The target was an acetyltransferase from Cyanophyceae, possibly a single domain of it, with the sequence: MSETLKANTSVPTTQEKEIEEVIKGLEQYRERIINETLEQAKKVKIPKAKAMANLEQHPELSKIDQALNELRSATQHQMR

The starting binder was a nanobody (VHH) of 121 residues: QVQLVESGGGLVQPGGSLRLSCAASGITGRIIMTGWYRQAPGKQRELVARSLIAMPPDYADSVKGRFTISRDNDKSTVYLQMNSLKPEDTAVYYCNIKWLVRSSRRLDSSWGQGTQVTVSS

A model of the two together, with the target as the first chain:
């Protein structure tokens, strides 16, 4: 009975689709911030290693990464 | 129990401004999305403004440049600043908050009861 019900949910639920959409949006926004930061560093000739260190301290990336961790844990718990 | 209470609606002339507030209480988790929706008589509820966690806000085309969603980081309060109001903006405005429930790792949502905005000369 429960296996049949879980098989009937092999397609993501509406809630799972919403979480996955948020994850995708956050991943795209994260990539944009990184790319923009690295491009700006190249223009002002900051060494790549220093630019990467600055990214590790970027307050928006920290917020995004924390949110991604929480959302991915929720999808793993619900999907798996 | 989670409660959302909208305020700040009212009657305003075209071109005027209003600031809506949505006071949230009882949320025990990480807020993932805050949003404002509106419903005019005889129409479906439509998205006005949405802020996903750590992302720039998203707006309906009809309100871009005129409305701004924001949030008080120290309070569970969401705002909608509405400038250059038009008669077409007349509707009941609802706030919606979605959050990740820590104990069950699920996404929950709540709606306010709405606040009336009327733009009329």
């Amino acid at each position: 009975m429960s296996e049949t019900l879980k098989a009937n949910t092999s397609v993501p639920t509406t809630q799972e689709k919403e979480i996955e959409e948020v994850i995708k949006g956050l991943e795209q926004y994260r990539e944009r911030i990184i790319n923009e930061t690295l491009e700006q560093a190249k223009k002002v000739k900051i060494p790549k290693a220093k630019a990467m260190a600055n990214l590790e301290q970027h307050p928006e990336l920290s917020k995004i990464d924390q949110a991604l961790n929480e959302l991915r844990s929720a999808t793993q718990h619900q999907m798996r | 129990q989670v409660q959302l209470v909208e305020s700040g609606g009212g009657l305003v002339q075209p071109g005027g401004s209003l600031r809506l507030s949505c006071a949230a209480s009882g949320i025990t988790g990480r807020i993932i999305m805050t949003g404002w929706y509106r419903q005019a008589p005889g129409k479906q509820r439509e998205l006005v403004a949405r802020s996903l966690i750590a992302m720039p806000p998203d707006y309906a085309d009809s309100v871009k440049g005129r409305f701004t969603i924001s949030r008080d980081n120290d309070k569970s309060t969401v705002y909608l600043q509405m400038n250059s109001l038009k008669p077409e903006d007349t509707a009941v405005y609802y706030c919606n908050i979605k959050w990740l429930v820590r104990s069950s790792r699920r996404l929950d949502s709540s709606w306010g009861q709405g606040t009336q905005v009327t733009v009329s000369s």

The site was largely helical. It combined hydrophobic target residues, including Ile19, Val22, Leu26, Tyr29, Ile64, Ala67, Leu71 and Ala74, with the charged Glu16, Glu18, Lys63 and Glu70. All structures and binding effects described here came from computation, not experiment. Residues were numbered sequentially along each chain, without an antibody numbering scheme. Every mutation lay in one of the nanobody's binding loops, CDR1 to CDR3, and each mutant was compared with the parent sequence, meaning the best design up to that point. The starting nanobody could not be placed on the target with confidence.

The CDR3 mutation p.Leu107Gln was predicted to be harmless but of no benefit, and was not kept. It exchanged a hydrophobic side chain for a polar amide of similar size. Neither version had a reliable binding geometry, so the comparison said little about what this position needed.

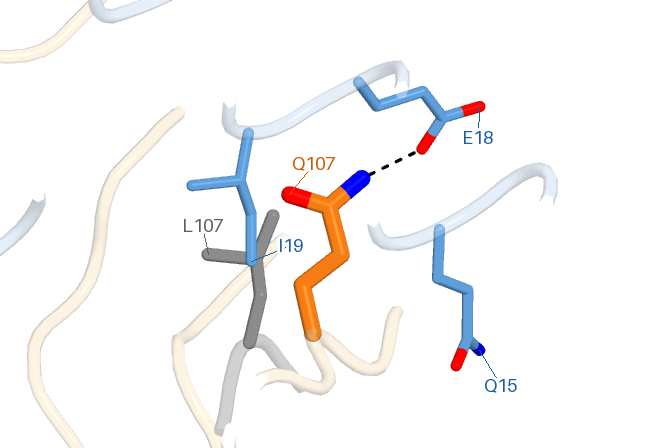
Binder mutation p.Leu107Gln, with the old side chain in gray, the new one in orange, and target Gln15, Glu18 and Ile19 in blue. In every panel, a dashed line is a polar contact in that particular model; the description keeps to bonds found in a majority of the models.

In CDR1, p.Ile32Val ranked lower than the parent sequence and was discarded. Valine preserved the branched, hydrophobic character with one carbon fewer. With both models uncertain in placement, no particular contact could account for the decline.

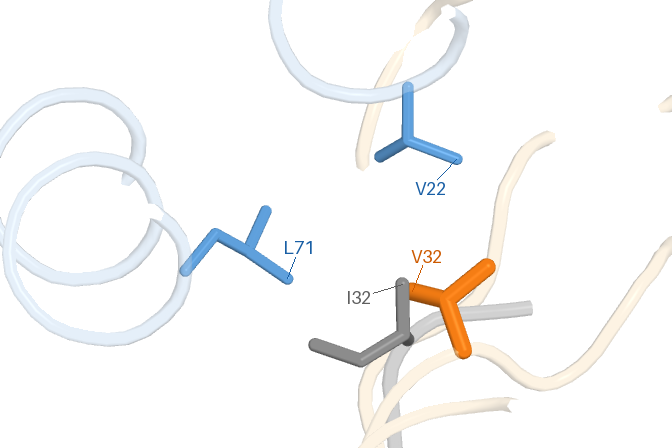
Mutation p.Ile32Val beside target Val22 and Leu71.

The CDR2 mutant p.Leu52Tyr was predicted to bind far better and became the parent sequence. The nanobody now adopted a defined position, in which its Tyr52 lay against target Val22 and formed a hydrogen bond with target Glu18. An aromatic ring tipped with a hydroxyl plausibly suited this boundary between nonpolar and acidic surface.

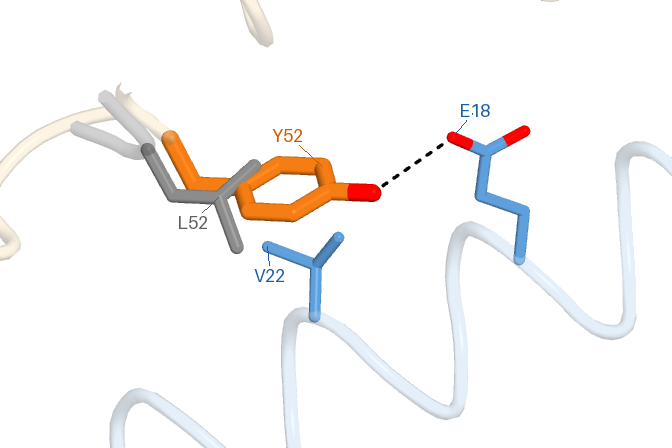
Mutation p.Leu52Tyr with target Glu18 and Val22.

For p.Lys98Glu, in CDR3, the predicted effect was strongly negative. The binder's lysine had rested against target Glu18 and formed a salt bridge with it, whereas the mutant had no dependable placement. Reversing the charge probably turned an attraction into a repulsion, and lysine was retained.

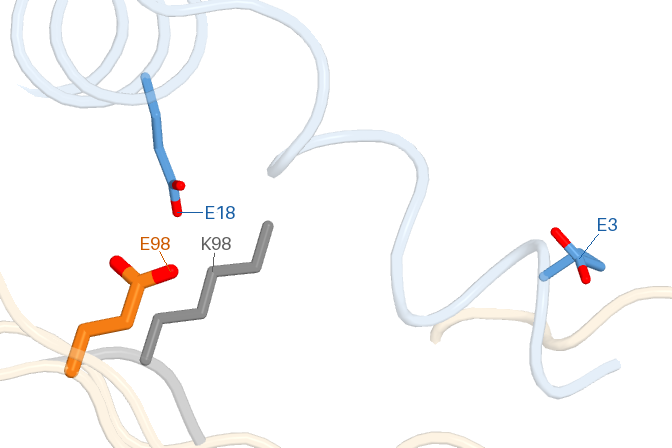
Mutation p.Lys98Glu with target Glu3 and Glu18.

Combining p.Tyr52Lys in CDR2 with p.Lys98Leu in CDR3 was predicted to be very harmful. The pair removed both the hydrogen bond and the salt bridge to target Glu18, along with the ring against target Val22, and the complex became uncertain. A lysine at binder position 52 evidently did not make up for these losses, although the share of each mutation was unresolved.

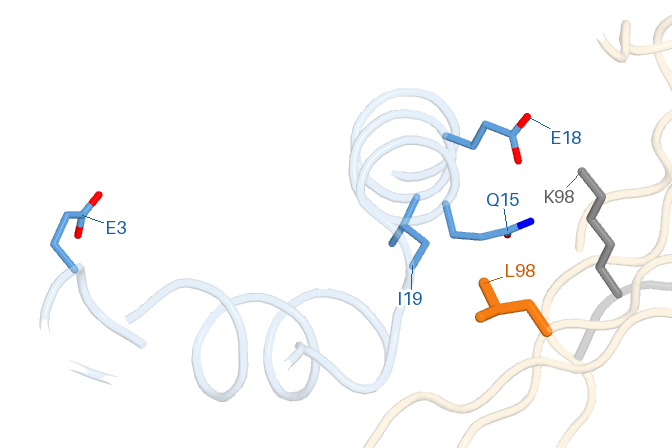
Mutation p.Lys98Leu with target Glu3, Gln15, Glu18 and Ile19.

A mutant carrying p.Ala54Gly in CDR2 and p.Lys98Glu in CDR3 ranked far lower. Glycine lacked the methyl group that had touched target Lys63 and Ile64, glutamate could not pair with target Glu18, and no convincing arrangement remained. Because the charge reversal had been very damaging alone, the glycine's effect could not be judged.

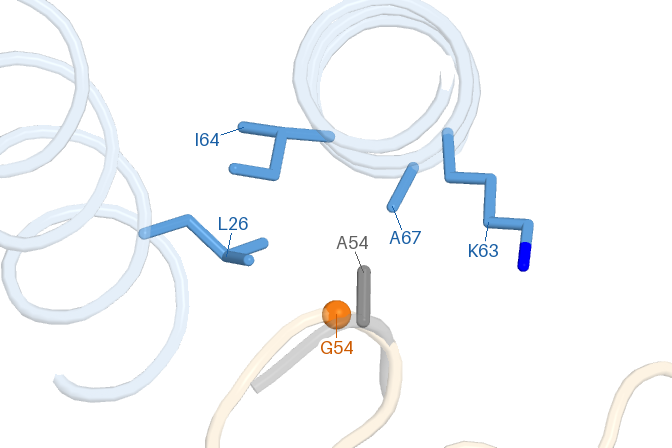
Mutation p.Ala54Gly, overlaid on the earlier design's pose, with target Leu26, Lys63, Ile64 and Ala67.

With p.Leu100Glu in CDR3, the nanobody was predicted to bind much more weakly. Its leucine had been in contact with target Ala74, and the glutamate mutant could not be positioned reliably. A carboxylate was presumably costly to bury against this nonpolar spot, particularly with target Glu70 one helical turn away.

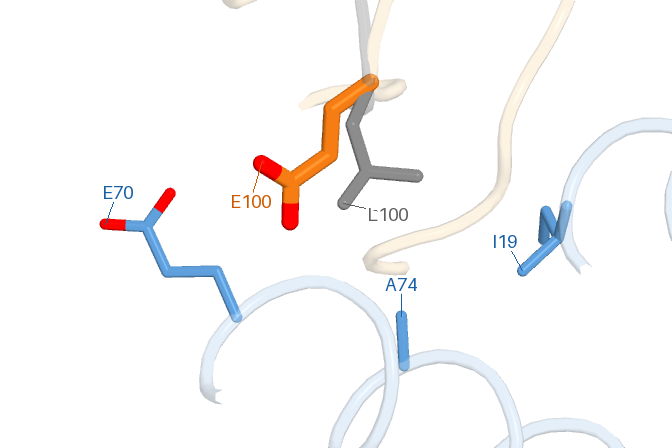
Mutation p.Leu100Glu with target Ile19, Glu70 and Ala74.

The CDR3 mutation p.Lys98His had a large negative predicted effect. The well-defined complex was lost, and with it the salt bridge to target Glu18. Histidine, shorter than lysine and mostly uncharged at neutral pH, probably could not replace that pairing, which suggested that merely avoiding a negative charge was insufficient.

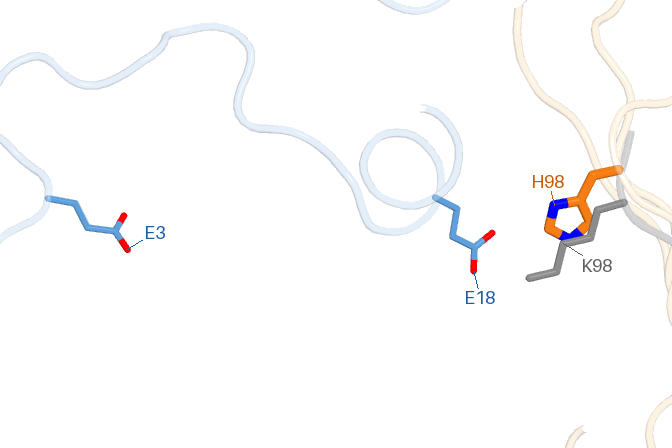
Mutation p.Lys98His with target Glu3 and Glu18.

Together, p.Ala54Met in CDR2 and p.Leu107Thr in CDR3 were predicted to be harmful. Methionine met the same target residues as alanine, Lys63 and Ile64, so its bulk reached no new partner. Threonine kept the leucine's contact with target Ile19 and gained a backbone hydrogen bond to target Gln15, but lost the packing against target Glu18. Elsewhere, binder Arg30 reached target Ala67, while binder Ile32 parted from target Leu71. The lost packing may have outweighed the gains, but neither mutation could be singled out.

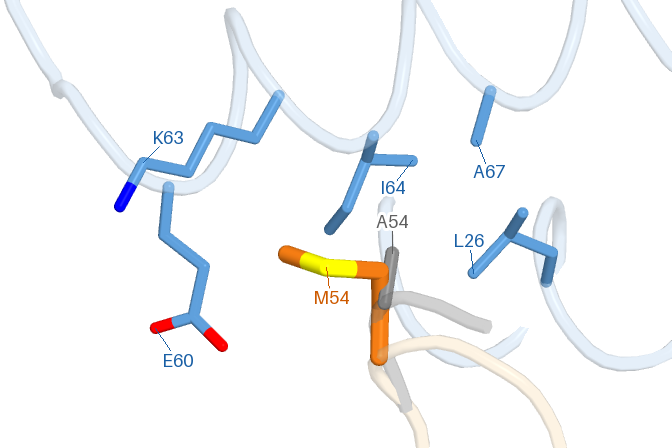
Mutation p.Ala54Met with target Leu26, Glu60, Lys63, Ile64 and Ala67.

The CDR3 pair p.Arg106Thr and p.Ser109Asn was predicted to be neutral, leaving the parent sequence unchanged. Neither original residue had a persistent contact with the target. Threonine only grazed target Gln15, and asparagine only brushed target Met1, consistent with tolerant positions at the edge of the interface.

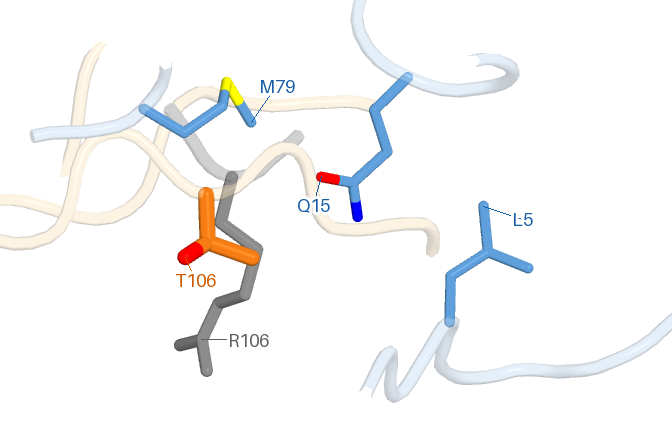
Mutation p.Arg106Thr with target Leu5, Gln15 and Met79.

The CDR3 mutant p.Lys98Asp was predicted to bind far worse. A short acidic side chain replaced the partner of target Glu18, and the nanobody's position became uncertain. Glutamate, histidine and aspartate had each been very unfavorable as single mutations, supporting the inference that this position needed a positive charge with sufficient reach.

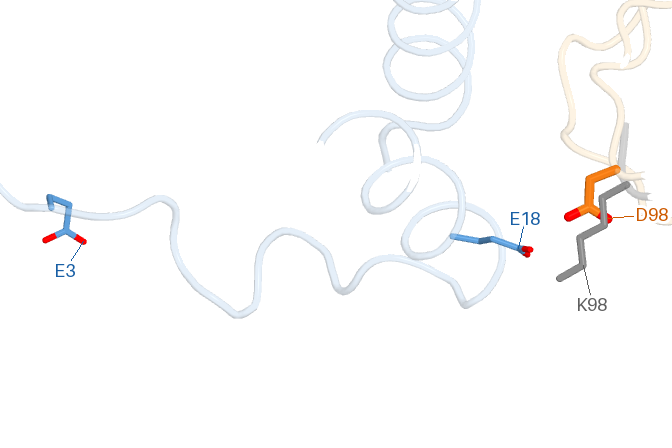
Mutation p.Lys98Asp with target Glu3 and Glu18.

In CDR2, p.Met55Val was predicted to be highly harmful. The binder's methionine had stretched across target Gly25, Leu26 and Tyr29, whereas valine yielded no trustworthy complex. A long, flexible side chain could probably settle into the hollow left by a glycine on the helix surface, which a short, branched one could not fill.

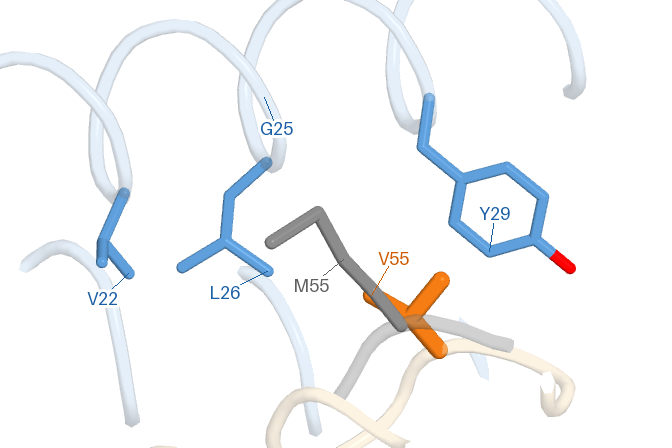
Mutation p.Met55Val with target Val22, Gly25, Leu26 and Tyr29.

At the neighboring CDR2 position, p.Pro56Lys ranked far below the parent sequence. Proline had sat against the ring of target Tyr29, and the lysine mutant lacked a clear binding geometry. Loss of that compact contact, a looser loop, or a positive charge near target Arg32 might each have contributed.

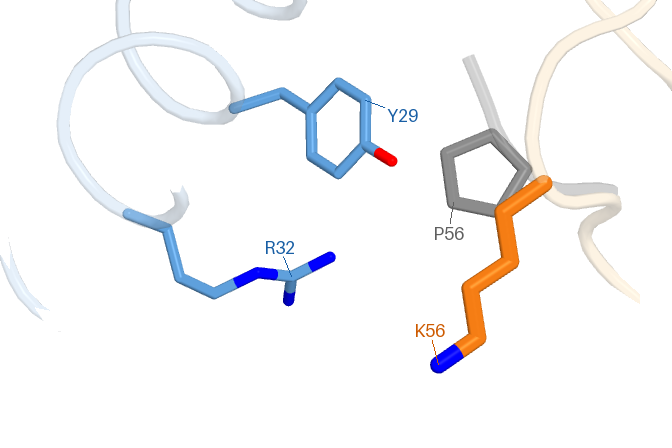
Mutation p.Pro56Lys, overlaid on the earlier design's pose, with target Tyr29 and Arg32.

The predicted effect of p.Tyr52Ser in CDR2 with p.Leu107Ala in CDR3 was negative. Serine kept neither of the tyrosine's contacts with target Glu18 and Val22, while alanine still touched target Ile19 but no longer Glu18. Binder Ser109 gained a hydrogen bond to target Glu18, apparently too little to offset the two smaller side chains. A defined complex nevertheless survived, so placement did not strictly require the tyrosine.

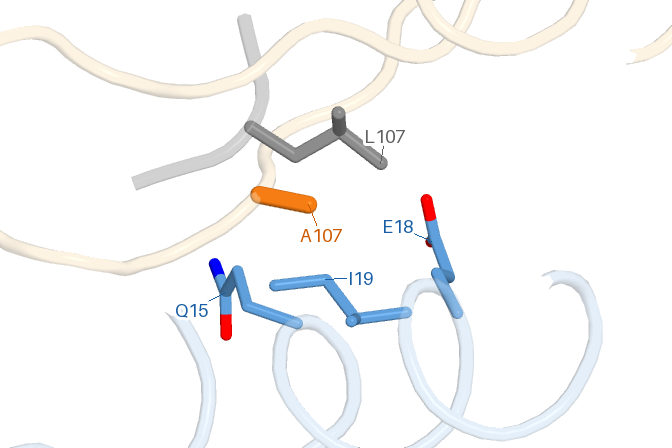
Mutation p.Leu107Ala with target Gln15, Glu18 and Ile19.

A CDR2 mutant with p.Tyr52Phe and p.Pro56His was predicted to bind more weakly. Phenylalanine, lacking the hydroxyl, lost the hydrogen bond to target Glu18 and lay against target Val22, Gly25, Leu26 and Tyr29. Histidine kept the contact with target Tyr29 and added a backbone hydrogen bond to target Arg32. The nanobody shifted: its Ile53 moved from target Ala67 to Lys63 and Ile64, and its Asp58 formed a salt bridge with target Arg32. Meanwhile, its Arg30 and Ile32 lost their packing against target Glu70 and Leu71, respectively. The new CDR2 contacts thus seemed to come at the expense of CDR1, though the two mutations were not separated.

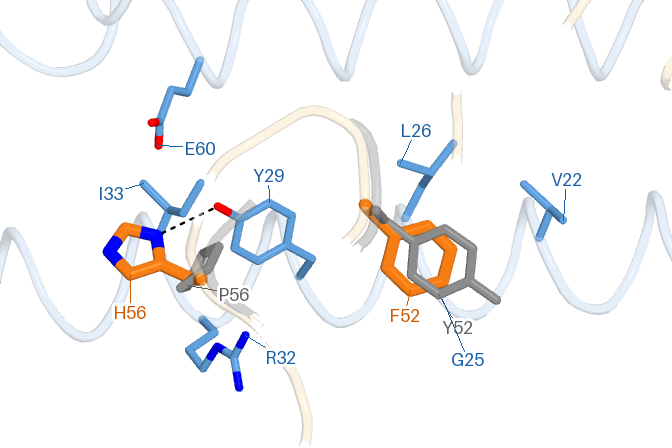
Mutations p.Tyr52Phe and p.Pro56His, the old binder overlaid on the new pose, with target Val22, Gly25, Leu26, Tyr29 and Arg32.

A CDR3 mutant with p.Arg102Lys and p.Ser104Lys was predicted to bind more tightly and became the parent sequence. Binder Lys102 settled against target Ala74, where arginine had made no lasting contact. Binder Lys104 gave up the serine's marginal contact with that alanine and found no regular partner. In addition, binder Leu100 gained packing against target Leu71, and binder Arg106 against target Gln15. The benefit may have come from a better seating of the whole loop, and could not be assigned to either lysine alone.

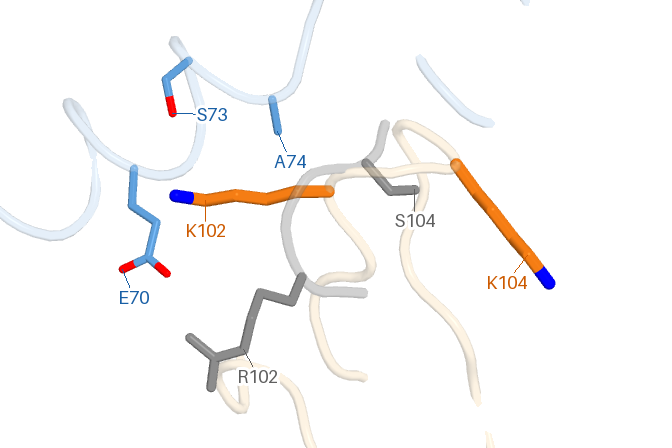
Mutations p.Arg102Lys and p.Ser104Lys, the old binder overlaid on the new pose, with target Glu70, Ser73 and Ala74.

The CDR2 combination of p.Ile53Tyr and p.Pro56Tyr ranked far lower and was not kept. Where isoleucine had touched target Ala67, binder Tyr53 also reached target Leu26, Tyr29, Lys63 and Ile64. Binder Tyr56 extended beyond target Tyr29 to Arg32, Ile33 and Glu36, forming a hydrogen bond with that glutamate and a backbone hydrogen bond with the arginine. These contacts belonged to a different binding arrangement and did not themselves explain the decline. Possibly the two large rings could not fit the previous one.

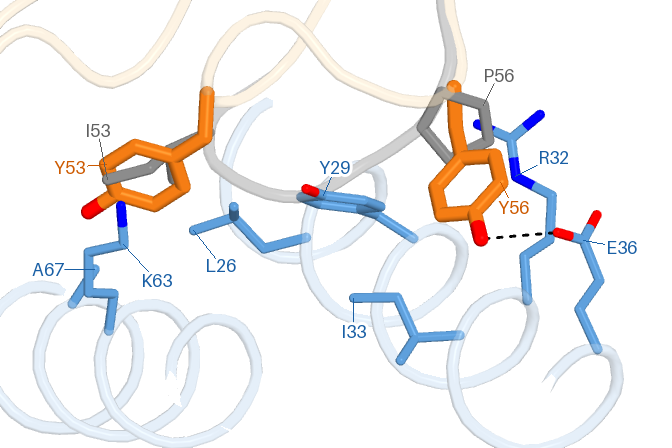
Mutations p.Ile53Tyr and p.Pro56Tyr, the old binder overlaid on the new pose, with target Leu26, Tyr29, Arg32, Ile33, Glu36, Lys63 and Ala67.

In CDR1, p.Arg30Pro was predicted to be helpful and was carried forward. Arginine had formed a salt bridge with target Glu70, which proline only skimmed, so the local contacts did not explain the gain. Proline may have stiffened the loop, or left the glutamate available to binder Lys102, which paired with it in the resulting model.

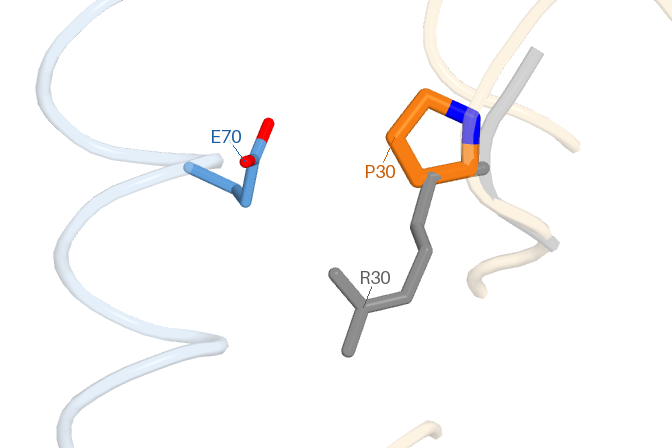
Mutation p.Arg30Pro with target Glu70.

The best design overall carried p.Arg30Pro, p.Leu52Tyr, p.Arg102Lys and p.Ser104Lys. It ranked far higher than the starting nanobody, with an interface predicted at moderate confidence.

Its sequence was: QVQLVESGGGLVQPGGSLRLSCAASGITGPIIMTGWYRQAPGKQRELVARSYIAMPPDYADSVKGRFTISRDNDKSTVYLQMNSLKPEDTAVYYCNIKWLVKSKRRLDSSWGQGTQVTVSS

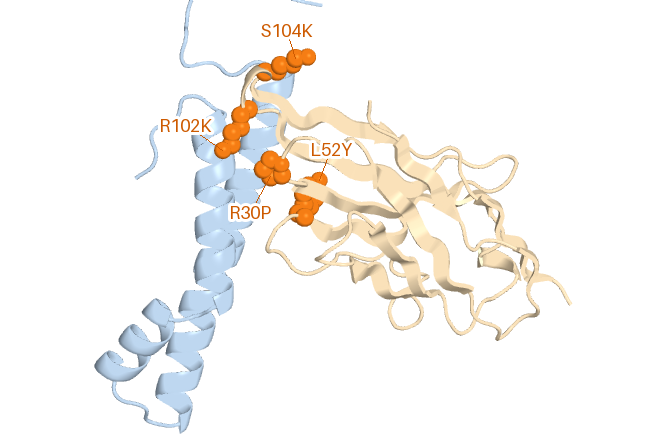
The whole final complex, with the target in pale blue, the binder in pale orange, and side chains that differ from the start as orange spheres.

Overall, the predictions favored a binder that covered the target's nonpolar helical surface and met its glutamates with positive charges. The clearest preferences were for lysine at binder position 98, paired with target Glu18, and tyrosine at position 52, against target Val22, although the tyrosine's hydrogen bond did not appear in the final model. Hydrophobic packing was best served by the binder's flexible Met55 over target Gly25, Leu26 and Tyr29, its Leu100 against target Ile19, Leu71 and Ala74, and its Ile32 against target Val22 and Leu71. Its compact Pro56 suited target Tyr29. Binder Ile53, Ala54 and Leu107 extended this surface, though the case for retaining them rested on double mutants. Binder Lys102 and Arg105 added salt bridges to target Glu70 and Glu16, the latter never probed by mutation, while proline was preferred to arginine at binder position 30. The predictions argued against removing the binder's positive charge at position 98, placing an acid at 100 or a lysine at 56, shortening the side chains at 32 or 55, and introducing bulky rings at 53 and 56 together, even though those rings touched more of the target.